# Minibinder edits at the surface of a head completion nuclease

Target, head completion nuclease (possibly a single domain): MTYHTMYMAYKGKFKPKHTKKYKGDPTQIIYRSLWEKKFMEYCDLTENISQWQSEEFWIPYKNPLDRKMHRYFPDFFIKYQDANGKKRSVVIEVKPKKQCKSPPKNPKKRTKAWAHDVQTWVINQAKWEAAEQYCADRKYEFKIMTEDDLGISHDRRRY

Starting binder, 71 residues: MSYFFSSFVKDIFGGGFREFMSDLTIDDLYRHVRFKKRKDRDEKENEKLMKKISEDELEKIYEKYAKKNEQ

Predicted structure:
């Protein structure tokens, strides 16, 4: 197995075993990473998860860069039964911790990369504010999951 | 550590979720974040906006959101 072959296996169509759990077209579910594929497998196979979908809906948000309404597509929507038997719905965005923190206000140099990070961060803040309200209006939870929540190591020993 | 995990992960996915995901790396997470979905035209529009915004405007926007985060 070559490293190129391994990376090409990161993309594909996900074929659920329980197509009725998927809210959307179950023949057109795209994963773009091994993480995403495994997350979809867990949703598909876990009995307490009754419905799930990947990037099938959007939330309007006001983009701070142009002050116009844009569309935010969250990573996942899940309906599940909690430990007390209560049915709950959650909208999930997956993000590295680094992208959840503002870039330093006073970097050594205000490079183009720093400016891009600031712009990305403020757009994400606007998206997540809109998602919080969207979810509150519907009695959904909104959760941002990071590598810590997912149990992912910063160690790259997988290779 | 289980206590480091918020209860929402255990509530949604159960205790076996971390073990199921345990062979993944941070690179897999960054690939998820980098690749665009077929419906994701907003990111192309944002990249165009990012090239046009002035440094002064960006600083004002940054200050607004940074101040909000400090509270």
């Amino acid at each position: 197995m070559t490293y190129h072959t391994m990376y090409m296996a990161y993309k594909g169509k996900f074929k659920p075993k329980h197509t009725k759990k998927y809210k959307g077209d179950p023949t057109q579910i795209i994963y773009r990473s091994l993480w995403e594929k495994k997350f979809m497998e867990y949703c598909d196979l876990t009995e307490n998860i009754s419905q799930w979908q990947s990037e099938e809906f959007w939330i309007p948000y006001k983009n701070p860069l142009d002050r116009k309404m844009h569309r935010y597509f969250p990573d996942f929507f899940i309906k599940y039964q909690d430990a007390n038997g209560k049915k709950r719905s959650v909208v999930i965005e997956v993000k590295p911790k680094k992208q959840c923190k503002s870039p330093p206000k006073n970097p050594k140099k205000r490079t183009k990369a720093w400016a891009h990070d600031v712009q990305t961060w403020v757009i994400n803040q606007a998206k997540w504010e809109a998602a919080e309200q969207y979810c509150a209006d519907r009695k959904y939870e909104f959760k941002i999951m990071t590598e810590d929540d997912l149990g992912i190591s910063h160690d790259r020993r997988r290779y | 550590m289980s206590y480091f995990f918020s209860s929402f992960v255990k509530d949604i996915f159960g205790g076996g979720f971390r073990e199921f995901m345990s062979d993944l790396t941070i690179d897999d997470l960054y690939r998820h974040v980098r690749f665009k979905k077929r419906k994701d035209r907003d990111e192309k529009e944002n990249e165009k906006l990012m090239k046009k915004i002035s440094e002064d405007e960006l600083e004002k926007i940054y200050e607004k959101y940074a101040k909000k985060n400090e509270q």

The binder spreads its helices across a broad site. Helices 1 and 2 cover a largely hydrophobic patch around target F39, Y42 and M145. Helix 3 runs past target W35, D75 and P96, while helices 4 and 5 flank the target helix carrying W114 to E129.

All structures and outcomes here are computational predictions, untested by experiment. Each round edits the best design so far, called the reference, which at first is the starting binder. Residues belong to the binder unless labelled as the target's.

## The outer helices and the central loop

Round 1 combines F8->W in helix 1 with Y65->Q in helix 5 and is predicted to boost binding. W8 keeps the phenylalanine's contacts with target K143, M145 and D149 and adds a hydrogen bond to the aspartate. Q65 gives up target P64 but stays against target W121, V122 and Q125, and its amide hydrogen-bonds to target E129. Either edit could be responsible, and both enter the reference.

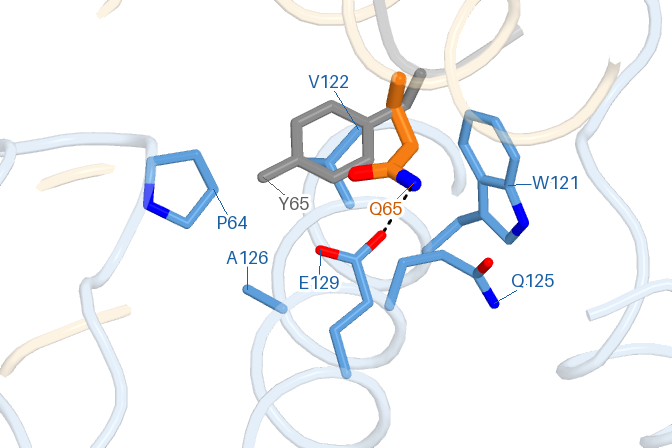
Y65->Q near target W121, V122, Q125 and E129, with the old side chain gray, the new one orange and target residues blue. Here and below, any dashes link polar atoms that lie close in one sampled model; the discussion ignores those that don't recur across predictions.

Round 2, with N46->L in helix 4 and Q65->L, ranks worse. Both leucines retain the amides' packing, but neither side chain can hydrogen-bond, so position 46 loses its bond to target N63 and position 65 its bond to target E129. The loss of these polar partners may explain the decline.

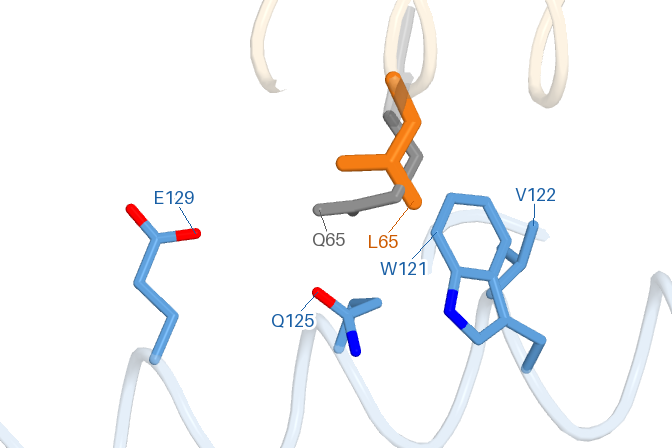
Q65->L beside target W121, V122, Q125 and E129.

The edits of round 3 are L24->Q in the loop after helix 2, N46->S, and K68->G in helix 5. The design ranks far worse. Q24 keeps the leucine's neighbors and adds a hydrogen bond to the backbone of target W35. The shorter S46 still bonds to target N63 but no longer reaches target I123. G68 loses the salt bridge to target E129, and glycine also tends to weaken helices. These costs are plausible but cannot be separated.

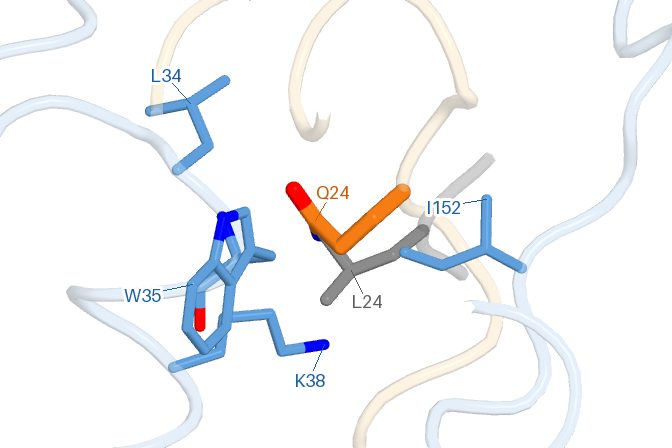
L24->Q among target L34, W35, K38 and I152.

## The aromatic patch and helix 3

Round 4 pairs W8->H with H32->W and K37->H, both in helix 3, and is computed to be unfavorable. H8 loses hold of the surface around target M145. W32 reaches additional aromatic residues, target F39 and F76, but gives up the histidine's hydrogen bond to target D75. H37 only grazes target R32 and E55, which the lysine lay against. The extra packing at position 32 apparently does not cover the losses.

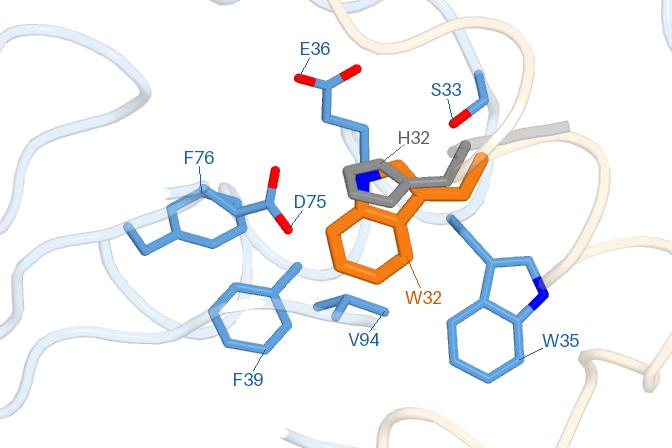
H32->W with target W35, E36, F39, D75, F76 and V94.

In round 5, F17->E in helix 2, R34->I in helix 3 and N69->L in helix 5 are predicted to diminish binding. F17 sits among target F39, Y42, M145 and L150, greasy surroundings that suit a carboxylate poorly, and E17 makes no lasting contact. I34 newly meets target Y7, while L69 trades a hydrogen bond to target Q125 for contact with target W121. Losing the aromatic ring is a likely contributor.

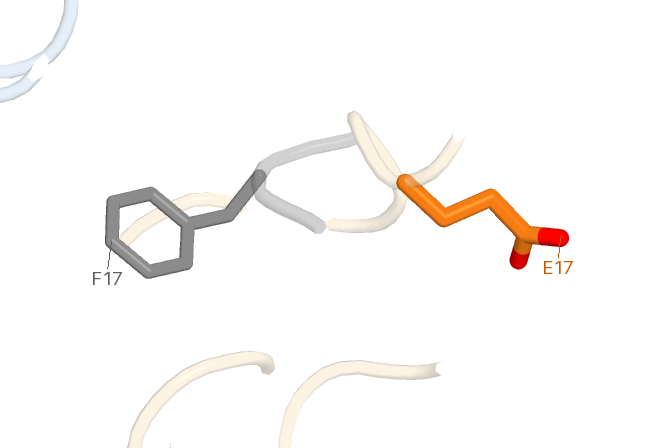
F17->E, with the old binder overlaid on the new pose and no target residue near enough to draw.

Round 6 introduces Y3->F near the N-terminus, K39->Y in helix 3 and D40->S in the following loop. It is predicted to be advantageous, and all three edits join the reference. K39 only brushes target F73 and D75, whereas Y39 rests against target R32, an arginine that can pair well with an aromatic ring. Positions 3 and 40 make no persistent target contact before or after. Elsewhere, E43 gains a salt bridge to target K127 and W8 loses its bond to target D149. The tyrosine offers the most direct explanation, but its effect is not isolated.

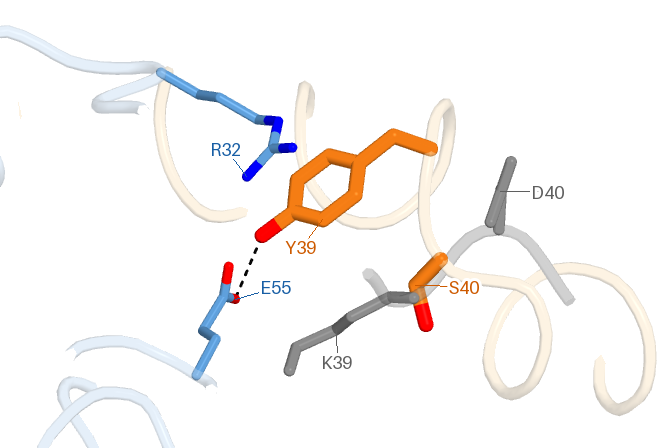
K39->Y and D40->S near target R32 and E55, with the old binder overlaid on the new pose.

## Helix 4 and the interface margins

Round 7 makes R18->Q in helix 2 and N46->K, and the result ranks worse. Q18 preserves the arginine's hydrogen bond to the backbone of target D148 and adds one to that of target D149. K46 keeps touching target I123 but forfeits the asparagine's bonds to target Y61 and N63. It also brings a positive charge close to target K127, so repulsion may compound the loss.

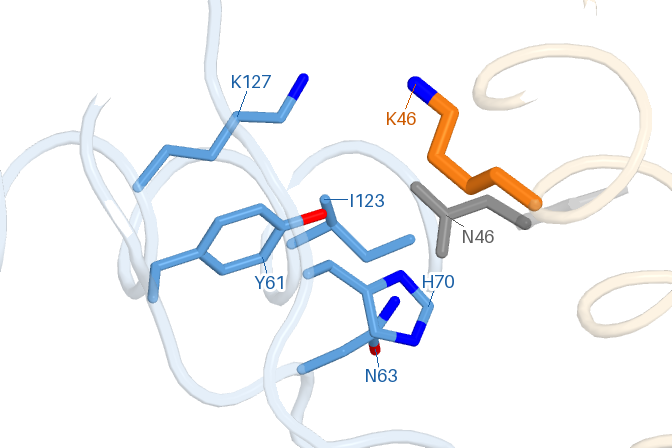
N46->K near target Y61, N63, I123 and K127.

N46->D and L49->I, both in helix 4, are predicted to be tolerated in round 8. D46 loses the bond to target N63 but keeps target Y61 and I123, and forms a salt bridge with target K127. I49 meets target L65 and D66 as the leucine does. Position 46 thus seems to need a side chain that both hydrogen-bonds and reaches target I123. With no clear gain, the reference stays.

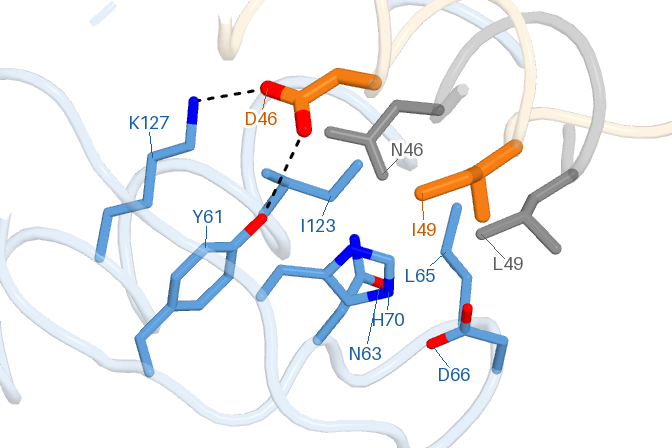
N46->D and L49->I with target Y61, N63, L65, D66, I123 and K127.

Round 9 applies D11->E in helix 1 and R41->K in helix 4, leaving the ranking essentially unchanged. Either acid at position 11 just skims target Y80, and neither base at position 41 engages the target. These charge-preserving swaps lie at the margins, and neither is kept.

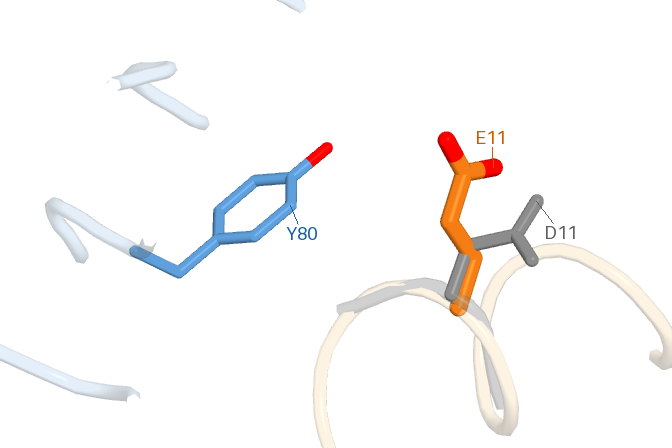
D11->E beside target Y80.

Round 10 couples G14->I, in the loop after helix 1, with M50->Y in helix 4, and is predicted to be damaging. I14 loses the glycine's faint contact with target Y42, and the backbone hydrogen bonds from F13 and F17 to that tyrosine disappear. A branched residue may distort a turn that glycine accommodates. Y50 keeps target H116 and Q119, exchanges target T120 for target A115, and bonds to the backbone of target K112. It could also contribute to the decline.

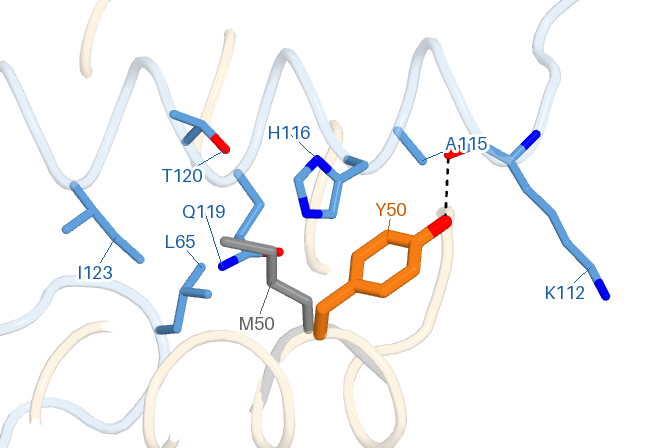
M50->Y with target K112, A115, H116, Q119 and T120.

## The phenylalanine cluster

For round 11, F17->Y and K37->R are computed to be unfavorable. Y17 retains the phenylalanine's contacts and adds a hydrogen bond to the backbone of target L150, although neighboring M21 loses touch with that leucine. Position 37 remains only loosely associated with target H116. The contacts do not clearly explain the result, but a hydroxyl may be awkward in this hydrophobic pocket.

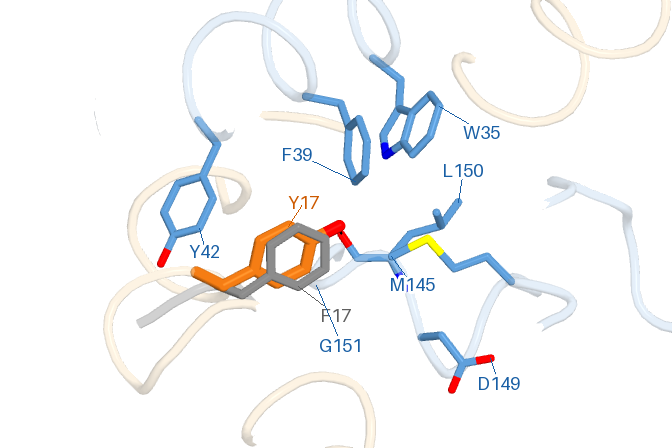
F17->Y among target F39, Y42, M145, L150 and G151.

Round 12 brings together F13->I in helix 1, Y39->E, and L58->F in helix 5. Predicted binding is greatly diminished. F13 spans target F39, Y42, I49, I92 and M145, while the smaller I13 reaches only target Y42 and loses the backbone bond to it. E39 leaves target R32 and gains a salt bridge to target K127, but approaches the like-charged target E93. F58 retains target W114 and V118 but loses target A115 and Q119. The underfilled pocket at position 13 is a strong suspect, though each edit sacrifices something.

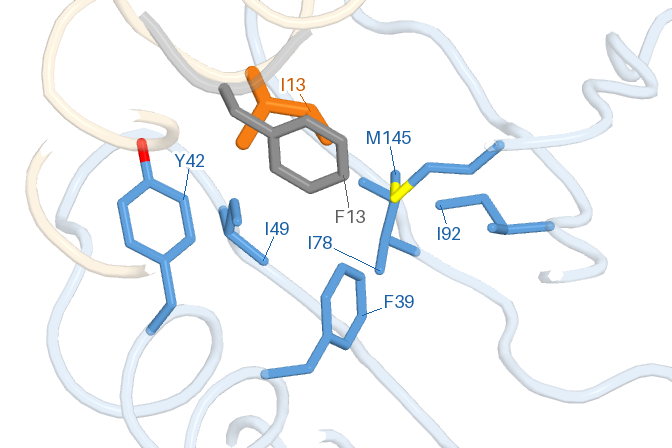
F13->I with target F39, Y42, I49, I92 and M145.

In round 13, W8->F and the helix 3 edit D27->E rank about level with the reference and are not adopted. F8 covers target K143, M145 and D149 just as the tryptophan does, and E27 preserves the salt bridge to target R157. Either hydrophobic ring appears adequate at position 8, which hints that Q65 matters more to the gain in round 1.

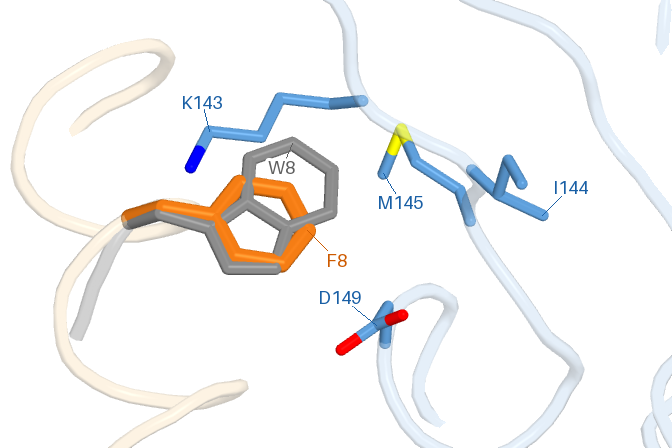
W8->F against target K143, M145 and D149.

## Loop and helix contacts along the binder

Round 14 tests D23->N in the loop after helix 2 and I61->L in helix 5, with no appreciable change in predicted binding. N23 loses the salt bridge to target K38 but still touches it and keeps a backbone bond to target R158. L61 stays on target V122 while shifting from target L65 to P64. The salt bridge seems dispensable in this combination, and the reference is retained.

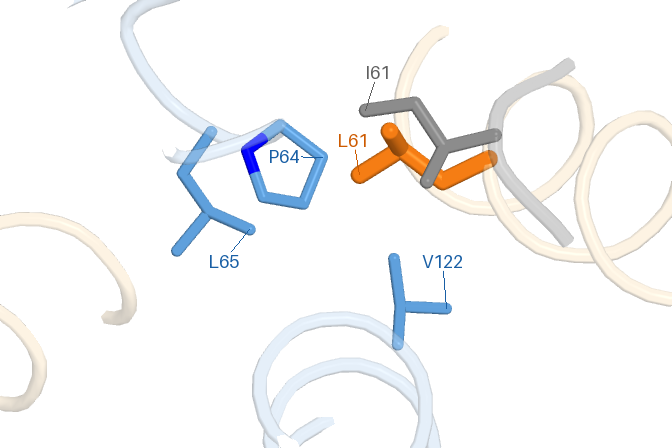
I61->L near target P64, L65 and V122.

S22->T in helix 2 and F35->M in helix 3 are computed to be neutral in round 15 and are not carried forward. Position 22 has only glancing contact with target R156 in either form. M35 lies against target R32 as the phenylalanine does, suggesting that this contact does not require a ring.

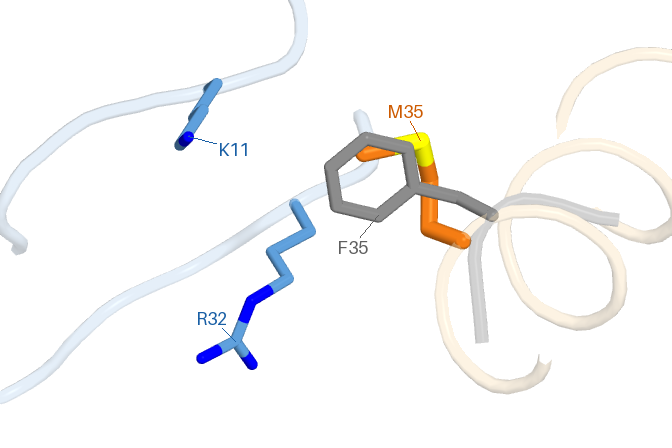
F35->M beside target K11 and R32.

Round 16 combines R41->K, L49->I and the helix 5 edit K64->E, and ranks about the same, so the reference stands. K41 stays clear of the target, and I49 again keeps target L65 and D66. Unlike the lysine, E64 engages the target, through a salt bridge to target R67. An ion pair at the edge may gain little over contact with water.

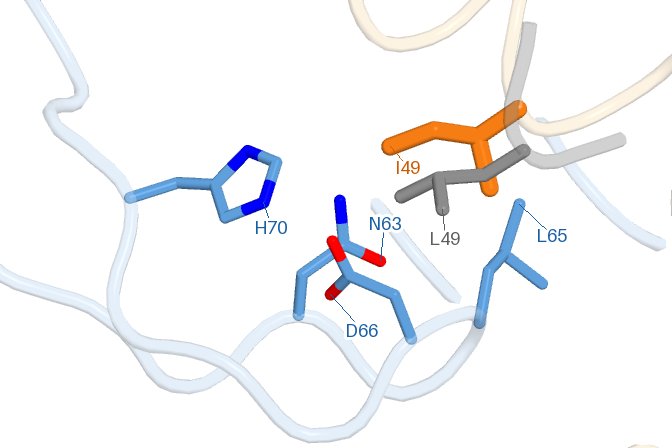
L49->I with target N63, L65, D66 and H70.

## The interface as a whole

The best design comes from round 6 and carries Y3->F, F8->W, K39->Y, D40->S and Y65->Q. It ranks far better than the starting binder, and its interface is predicted with confidence.

Final binder: MSFFFSSWVKDIFGGGFREFMSDLTIDDLYRHVRFKKRYSRDEKENEKLMKKISEDELEKIYEKQAKKNEQ

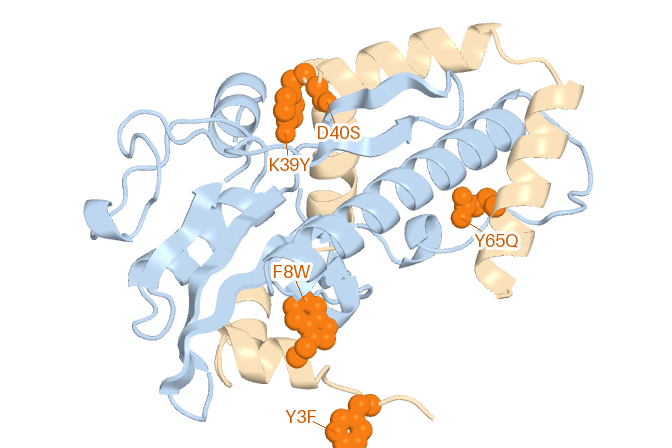
The final complex, with the target pale blue, the binder pale orange and side chains that differ from the start as orange spheres.

Most edits are tested in groups, so individual preferences are inferences. The predictions favor phenylalanines at positions 13 and 17, filling the patch around target F39, Y42 and M145, with tryptophan or phenylalanine at 8 and glycine at 14. They favor keeping L24 near target W35, M50 near target Q119 and L58 near target V118.

At the polar contacts, the preferred residues are histidine at 32 for target D75, asparagine or aspartate at 46 for target Y61, and glutamine at 65 and lysine at 68 near target E129. Tyrosine at 39 appears to suit target R32. Conservative swaps at positions 11, 22, 23, 27, 35, 41, 49 and 61 are predicted to be tolerated.

The predictions argue against shrinking the phenylalanines at 13 and 17 or making them more polar, replacing the amides at 46 and 65 with leucine, and placing like charges beside target K127 or E93. An added hydrogen bond or salt bridge does not by itself ensure better predicted binding.